Biochemist: The target is an XRE-family transcriptional regulator from Burkholderiales. Its site comprises helices and adjoining loops, and the binder is an antibody Fv, numbered sequentially along each chain.

Target: MAKRASYRDHHRMQRVSGKRDDAGHLAAIGATVRARRLEFGVSQEALALLTGIDRSHMGRIERGQRNLTILNLIRIADALNISPSKLLKSSGL

Starting design: VH: EVQLVESGGGLVQPGGSLRLSCAASGFDFDLDDMNWVRQAPGKGLEWVSWIDNEGSKTYYADSVKGRFTISRDNAKNSLSLQMNSLRDEDTAVYYCAREMIVARIRSINVWGQGTTVTVSS VL: DIQMTQSPSSVSASVGDRVTITCRASQGISKNLAWYQQKPGKAPKFLIYAASILLSGVPSRFSGSGSGTDFTLTISSLQPEDFATYYCLQGYEFPYTFGGGTKVEIK

Folding the sequences together gives this model.
């Protein structure tokens, strides 16, 4: 007799969310940002100043340790003169 | 490492032609605008020409407009400068130069070592 | 075209001296000014971006300032490796233009 009796309704079950980087997307995006910044010889402090992004957040973004907003992605891409789509493509997305 | 290596310089007579090439490596060449800059013996730096990353737009200094043609081949990571109707005043070291655009401010961040063009009878 | 007037054309200085070099643009260029160092037989070396931002690896004795039309490069304490020719570049509009250069030489 099969029935839906195992309803320990796990409302706290795994959620689809952007808080985890299981596929390494944030790390890849961060590495692309870092590589282009270093090609220009611009410090993290200078890029943070030019984008208006907090310096500590910029460091975390480059290390893949911050789930950056789409708007911050766009600001960084604009500051580094690369389209957001091309930045994502270079990051394997 | 980012490198730009110019070639194609040499001795040429006035009215002659010469084609300079620049091999780029160590970066995604098709992301960046490129420049040629020259320096006559004992003189300062003079901007010569610019081309956008896709090769769709170009600008030239008035001193070379109509005689020089900048082009790029992104599949080969190469920049070129075709120089026609050469004059004595075109004698210079020619630098291939990568443009930096950060926060919409343009400058030149990477230079090759240059190739020498001598226009002399 | 934007004319960049760089002064002085040369300066004699001793190790440890403070050296100031100016560039003046014929029209406003905001912060669209770069500084370069060039030694004989070498390509220019990029020093300062956006009038005042030092590139990675540039010694802190170098500083840049200015906005609009008047710009200054300062070397706070001249070192033996700083004897070179310095150029400013405006990237505000085409044609890009360099200053005439400033040769810093040993007194």
């Amino acid at each position: 007799m099969a029935k839906r009796a195992s309803y320990r309704d796990h409302h706290r079950m795994q959620r689809v969310s952007g808080k985890r980087d299981d596929a390494g997307h944030l790390a890849a995006i961060g590495a692309t940002v870092r590589a282009r910044r270093l090609e220009f010889g611009v410090s993290q402090e200078a890029l943070a100043l030019l984008t208006g992004i907090d310096r500590s957040h910029m460091g975390r973004i480059e290390r893949g340790q911050r789930n950056l907003t789409i708007l911050n992605l766009i600001r960084i891409a604009d500051a580094l003169n690369i389209s957001p789509s091309k930045l994502l493509k270079s990051s394997g997305l | 490492e980012v490198q730009l290596v110019e070639s194609g310089g040499g001795l040429v007579q006035p009215g002659g032609s010469l084609r300079l090439s620049c091999a780029a490596s160590g970066f995604d060449f098709d992301l960046d605008d490129m420049n040629w800059v020259r320096q006559a013996p004992g003189k300062g730096l003079e901007w010569v020409s610019w081309i956008d990353n896709e090769g769709s737009k170009t600008y030239y200094a008035d001193s070379v407009k109509g005689r020089f043609t900048i082009s790029r081949d992104n599949a080969k990571n190469s920049l070129s400068l075709q120089m026609n109707s050469l004059r004595d005043e075109d004698t210079a070291v020619y630098y291939c130069a990568r443009e930096m655009i950060v926060a919409r401010i343009r400058s030149i961040n990477v230079w090759g070592q240059g190739t020498t063009v001598t226009v002399s009878s | 075209d934007i004319q960049m007037t760089q002064s002085p054309s040369s300066v004699s200085a001793s190790v440890g001296d403070r050296v100031t070099i100016t560039c003046r643009a014929s029209q406003g260029i905001s912060k669209n000014l770069a500084w370069y160092q060039q030694k004989p037989g070498k390509a220019p070396k990029f020093l300062i971006y956006a009038a005042s931002i030092l590139l990675s690896g540039v010694p802190s004795r170098f500083s840049g300032s200015g906005s609009g039309t008047d710009f200054t490069l300062t070397i706070s304490s001249l070192q033996p490796e700083d004897f070179a020719t310095y150029y400013c570049l405006q990237g505000y509009e085409f044609p890009y233009t360099f200053g005439g250069g400033t040769k810093v030489e040993i007194k």

How do they meet?

Structural biologist: CDR-H3 lies against target Phe40, Leu50 and Asn81, with CDR-H1 by target Arg36 and CDR-L2 by target Gly41. Every structure, and every gain, loss or lack of change, is a computational estimate rather than a measurement.

Biochemist: What about VH Val102 to Ile in CDR-H3, with VL Ile53 to Leu in CDR-L2?

Structural biologist: The original residues touch target Phe40 and Leu50, respectively. This design scores above the start and becomes the incumbent, the basis for further substitutions and comparisons. VH Ile102 reaches target Val42 and Leu50, while VL Leu53 keeps its contact. VL Tyr49 gains target Val42, and VH Asn109 loses a hydrogen bond to target Glu39. Fuller hydrophobic packing probably helps, though this comparison cannot separate the substitutions.

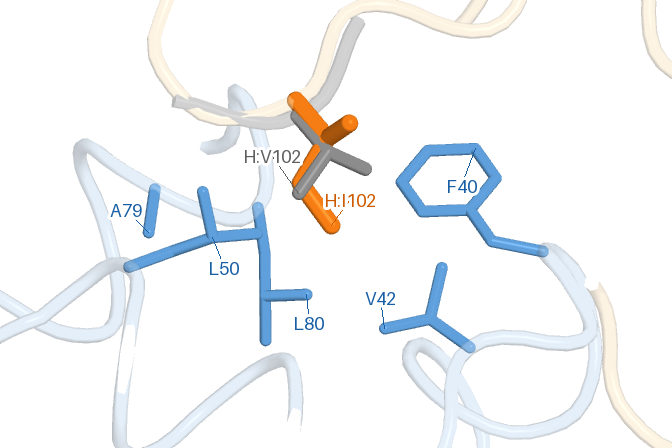
VH Val102 to Ile, old side chain gray and new orange, with target Phe40, Val42, Leu50, Ala79 and Leu80 in blue. These views use one predicted model apiece and draw its polar contacts as dashes; the text goes by what most predictions agree on, which may be fewer bonds.

Biochemist: And VL Tyr49 to Asn, in the framework?

Structural biologist: The tyrosine rests against target Val42. The design is a poorer predicted binder. Asparagine makes no steady contact, probably being too short, and VH Arg98 loses contact with target Phe40 and its hydrogen bond to the Glu39 backbone.

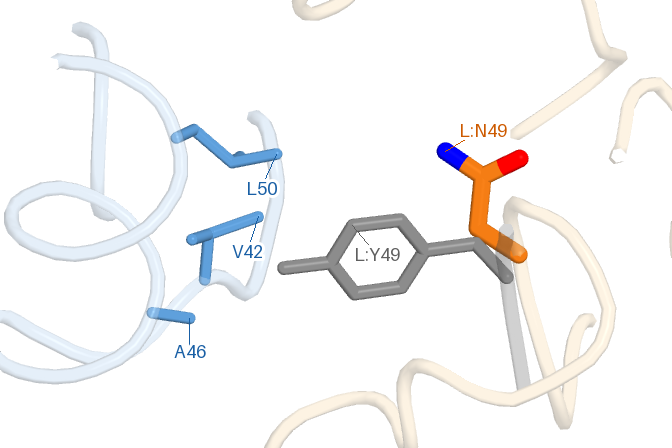
VL Tyr49 to Asn, with target Val42, Ala46 and Leu50.

Biochemist: What does VH Arg98 to Lys do in CDR-H3?

Structural biologist: Arginine touches target Phe40 and holds Glu39 through a salt bridge and a hydrogen bond to its backbone. Lysine scores above it and is carried forward. It lies against Glu39 and keeps the salt bridge but loses the other interactions, so the contacts don't explain the gain.

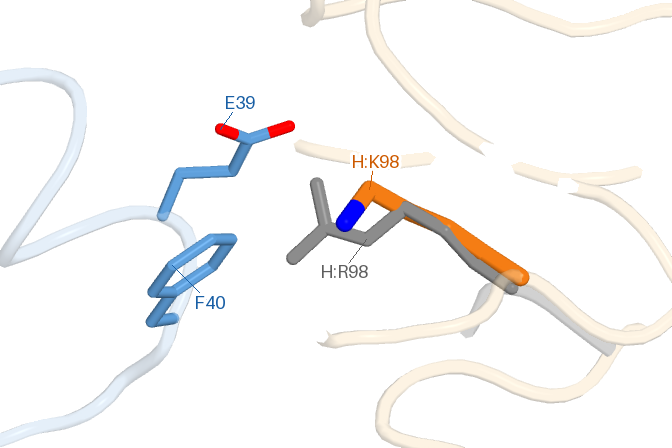
VH Arg98 to Lys, with target Glu39 and Phe40.

Biochemist: VH Met100 to Tyr, in the same loop?

Structural biologist: Methionine leans on target Phe40. This design scores far below the incumbent. Tyrosine keeps that contact and hydrogen-bonds to the Phe40 backbone, but CDR-H1 loses contacts with target Glu39 and Arg36, including the Arg36 salt bridge. The rigid ring may shift the antibody.

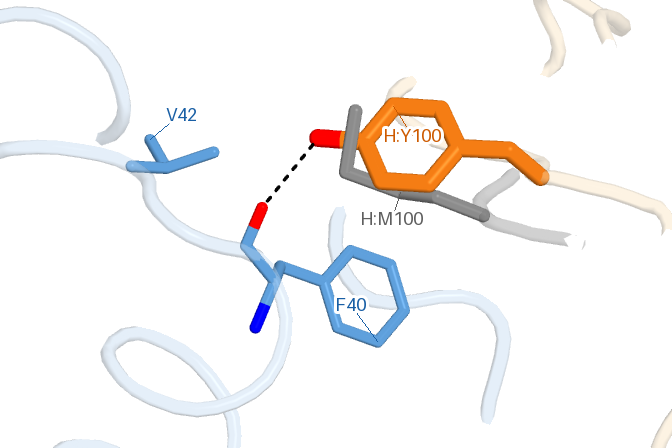
VH Met100 to Tyr, with target Phe40 and Val42.

Biochemist: How about VH Met100 to Ile with VH Ile101 to Leu?

Structural biologist: The old residues meet target Phe40 and Asn81, respectively. The result is a far poorer predicted binder, with no reliable placement on the target. Side-chain shape may matter here, but neither substitution can be blamed alone.

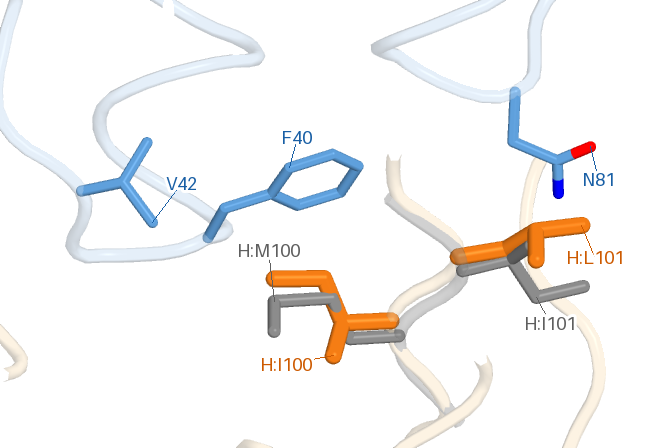
VH Met100 to Ile and Ile101 to Leu, with target Phe40, Val42 and Asn81.

Biochemist: And VH Phe27 to His in CDR-H1, with VL Leu55 to Phe in CDR-L2?

Structural biologist: Beforehand, they touch target Glu39 and Gly41, respectively. The pair scores below the incumbent. Histidine only grazes Glu39, and although VL Phe55 adds target Phe40, VL Ser56 trades a hydrogen bond to Gly41 for packing. Either loss could contribute.

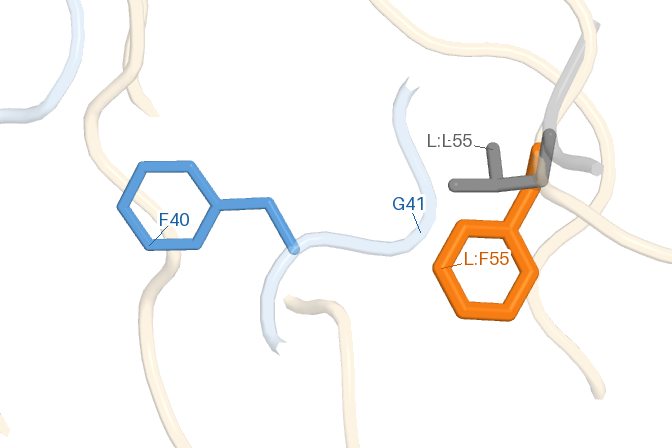
VL Leu55 to Phe, with target Phe40 and Gly41.

Biochemist: VH Ile101 to Phe, together with VL Tyr49 to Trp?

Structural biologist: Isoleucine sits against target Asn81, and tyrosine against Val42. This design scores far below the incumbent, and its docking is uncertain. One or both larger side chains may crowd the interface.

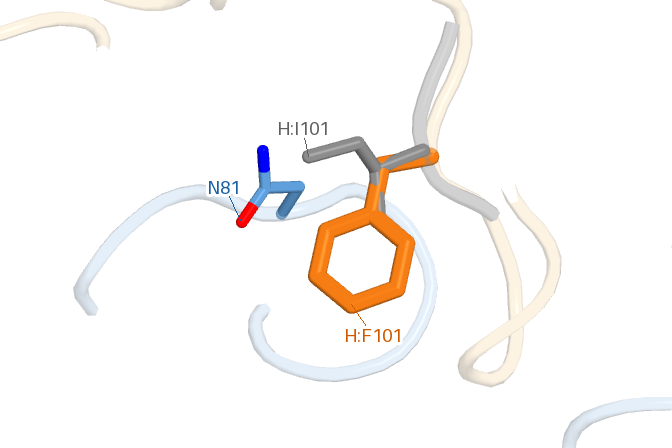
VH Ile101 to Phe, with target Asn81.

Biochemist: What happens with VL Tyr49 to Arg?

Structural biologist: That replaces the ring beside target Val42 and gives a far poorer predicted binder. No dependable arrangement emerges, though a charge plausibly suits this hydrophobic patch badly.

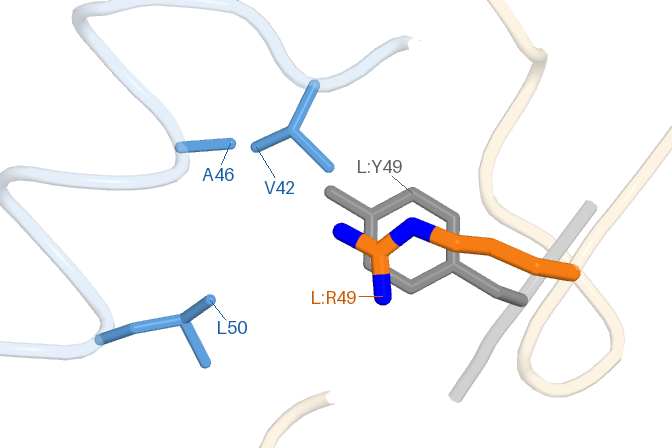
VL Tyr49 to Arg, with target Val42, Ala46 and Leu50.

Biochemist: And VL Tyr49 to Val with VL Leu55 to Asn?

Structural biologist: The originals cover target Val42 and Gly41. The design scores far below the incumbent. Asparagine still meets Gly41, and VH Asn109 regains its hydrogen bond, but valine scarcely reaches Val42. Lost packing is a possible cause, though the substitutions aren't separated.

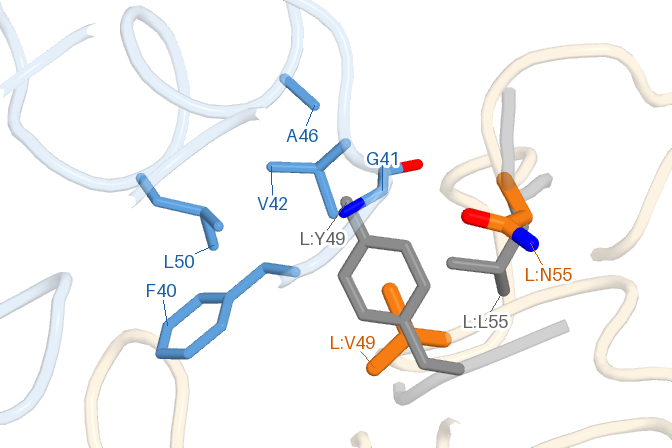
VL Tyr49 to Val and Leu55 to Asn, with target Phe40, Gly41, Val42, Ala46 and Leu50.

Biochemist: What about VH Ile101 to Glu?

Structural biologist: Isoleucine contacts target Asn81. Glutamate makes a far poorer predicted binder despite keeping that contact. Partly burying a charge may be costly.

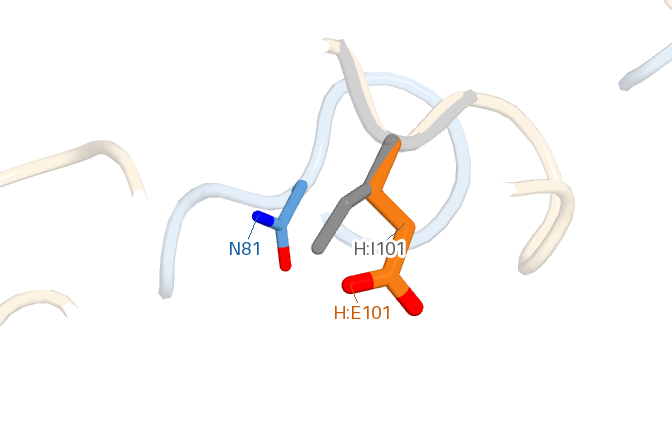
VH Ile101 to Glu, with target Asn81.

Biochemist: And VH Ile101 to Met?

Structural biologist: Starting from the same contact with target Asn81, this design scores below the incumbent. Methionine preserves it and VH Asn109 regains its hydrogen bond, but VH Lys98 loses its salt bridge and approaches the positive target Arg36. Isoleucine's branched shape may help position the loop.

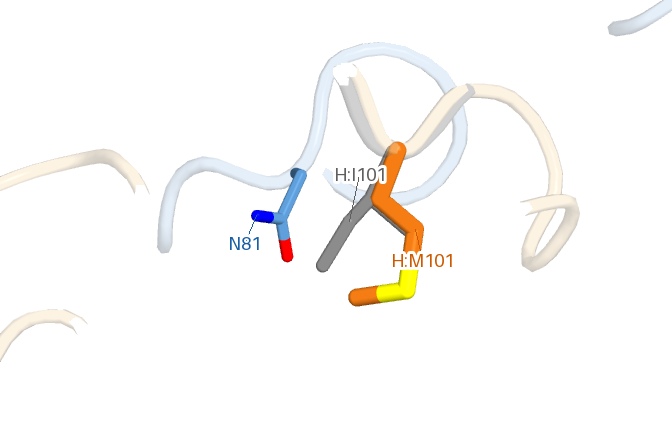
VH Ile101 to Met, with target Asn81.

Biochemist: What if VH Ile102 returns to Val?

Structural biologist: In the incumbent, isoleucine spans target Phe40, Val42 and Leu50. The reversion is a poorer predicted binder. Valine retains only Phe40, suggesting that the extra carbon helps fill this hydrophobic patch.

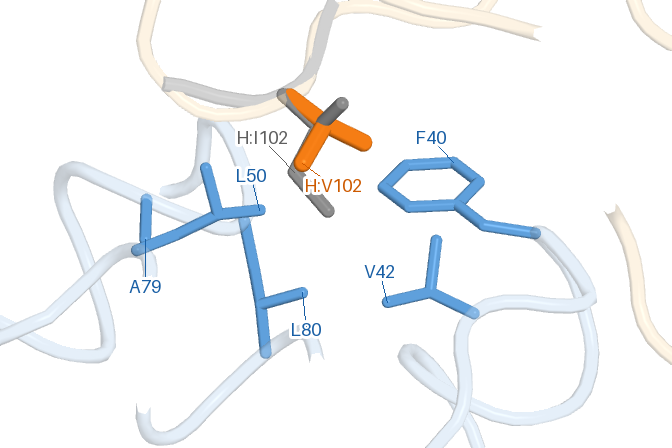
VH Ile102 to Val, with target Phe40, Val42, Leu50, Ala79 and Leu80.

Biochemist: How does VL Leu55 to Gln fare?

Structural biologist: Leucine lies against target Gly41. This design scores above the incumbent and replaces it. Glutamine keeps that contact and hydrogen-bonds to the backbone of target Phe40, while VL Ser56 exchanges a hydrogen bond to Gly41 for packing. The amide seems to have the reach to satisfy an exposed backbone group.

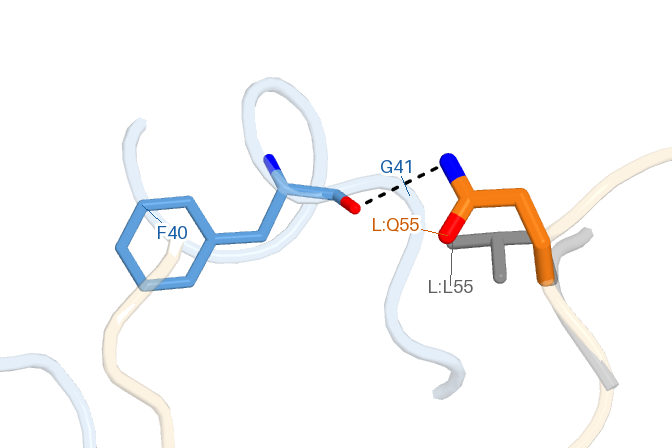
VL Leu55 to Gln, with target Phe40 and Gly41.

Biochemist: And returning VL Leu53 to Ile?

Structural biologist: Leucine rests on target Leu50. The reversion scores far below the new incumbent. Isoleucine only brushes target Ala46 and Leu50. It did contact Leu50 in the starting design, so leucine's branching probably fits better in these particular surroundings.

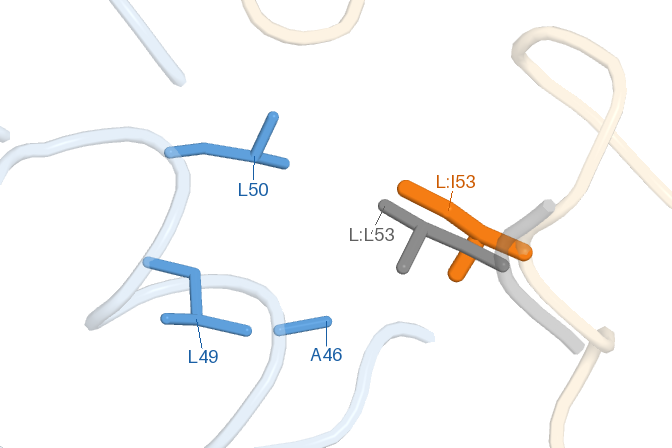
VL Leu53 to Ile, with target Ala46, Leu49 and Leu50.

Biochemist: VH Asp32 to Thr in CDR-H1, with VL Tyr49 to Gly?

Structural biologist: Aspartate forms a salt bridge with target Arg36, although near the like-charged Glu39, and tyrosine covers target Val42. This is a far poorer predicted binder. Neither replacement holds a steady contact, and VH Phe27 and Leu31 lose packing too. Those losses probably outweigh any relief from repulsion, though each substitution's share is unknown.

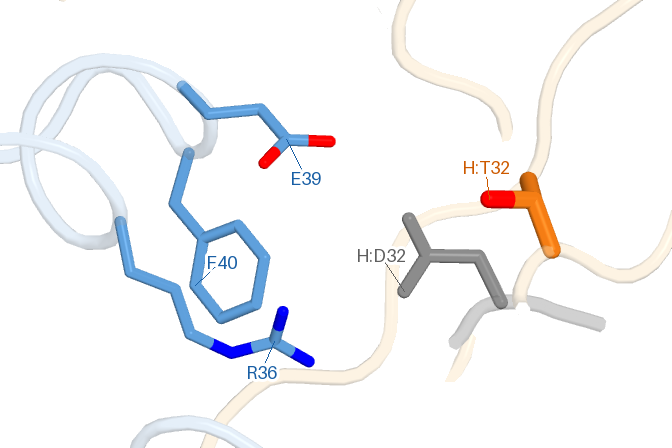
VH Asp32 to Thr, with target Arg36, Glu39 and Phe40.

Biochemist: What about VH Ile102 to Val now that VL Gln55 is present?

Structural biologist: Isoleucine still spans target Phe40, Val42 and Leu50. Valine again scores below the incumbent and keeps only Phe40, supporting the same packing explanation.

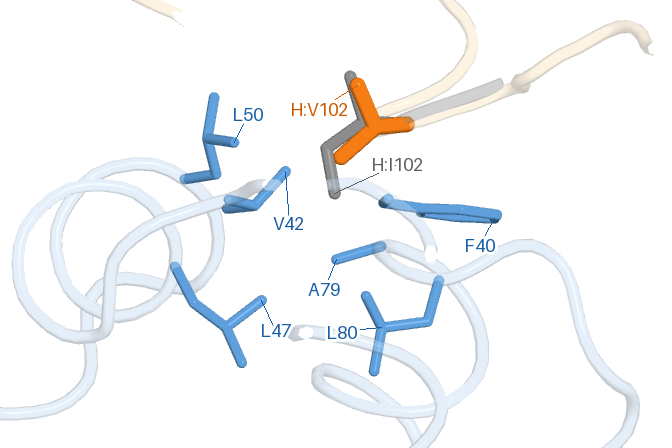
VH Ile102 to Val, with target Phe40, Val42, Leu47, Leu50, Ala79 and Leu80.

Biochemist: And VH Leu31 to Val in CDR-H1, with VL Leu54 to Trp in CDR-L2?

Structural biologist: VH Leu31 touches target Arg36, Ile82 and Lys86, whereas VL Leu54 hardly reaches target Gly41. The pair is a poorer predicted binder. Valine loses Arg36 and tryptophan remains peripheral. Shorter reach may be responsible, but an effect of tryptophan can't be excluded.

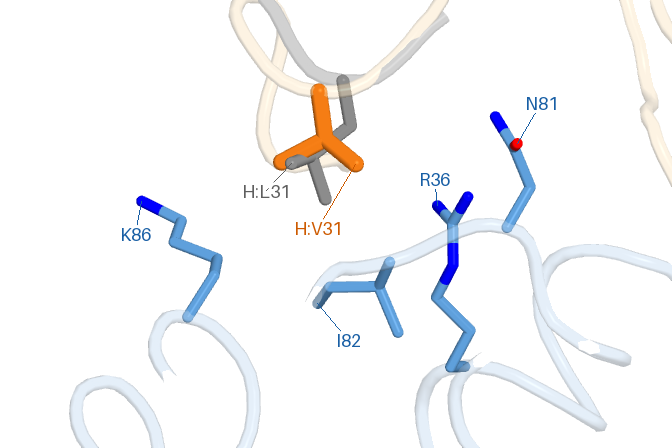
VH Leu31 to Val, with target Arg36, Asn81, Ile82 and Lys86.

Biochemist: Which design is best overall?

Structural biologist: The one combining VH Arg98 to Lys and Val102 to Ile with VL Ile53 to Leu and Leu55 to Gln. It scores far above the start, and its interface is confidently predicted.

Final design: VH: EVQLVESGGGLVQPGGSLRLSCAASGFDFDLDDMNWVRQAPGKGLEWVSWIDNEGSKTYYADSVKGRFTISRDNAKNSLSLQMNSLRDEDTAVYYCAKEMIIARIRSINVWGQGTTVTVSS VL: DIQMTQSPSSVSASVGDRVTITCRASQGISKNLAWYQQKPGKAPKFLIYAASLLQSGVPSRFSGSGSGTDFTLTISSLQPEDFATYYCLQGYEFPYTFGGGTKVEIK

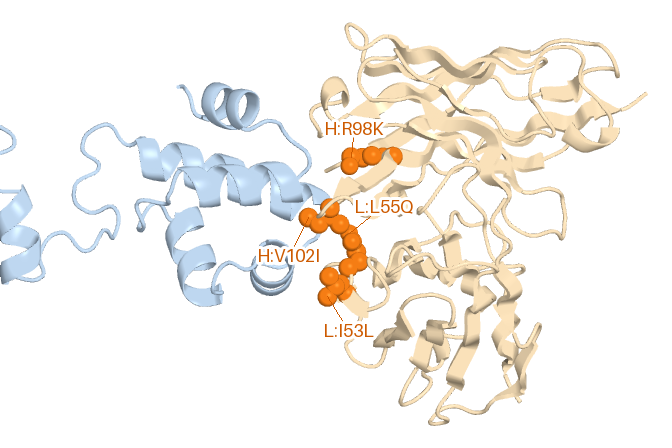
The final complex, target pale blue and binder pale orange, with side chains that differ from the start as orange spheres.

Biochemist: What does this target want from a binder?

Structural biologist: The predictions favor well-fitted hydrophobic cover over target Phe40, Val42 and Leu50, supplied by VH Met100 and Ile102 and VL Tyr49 and Leu53. Alongside, they favor branched VH Ile101 against target Asn81, and retain VH Phe27 and Leu31 for flanking packing.

Polar groups surround that core. VL Gln55, VL Ser56 and VH Ala103 hydrogen-bond to the target backbone, while VH Asp32 and Arg104 pair with target Arg36 and Asp78. Lysine is preferred over arginine at VH position 98, although it is not among the final design's contacts.

The predictions disfavor shrinking or charging VL Tyr49, placing tyrosine at VH position 100, putting glutamate or methionine at VH position 101, and shortening VH Ile102. Even moving a branch point, as at VL position 53, can carry a large predicted cost.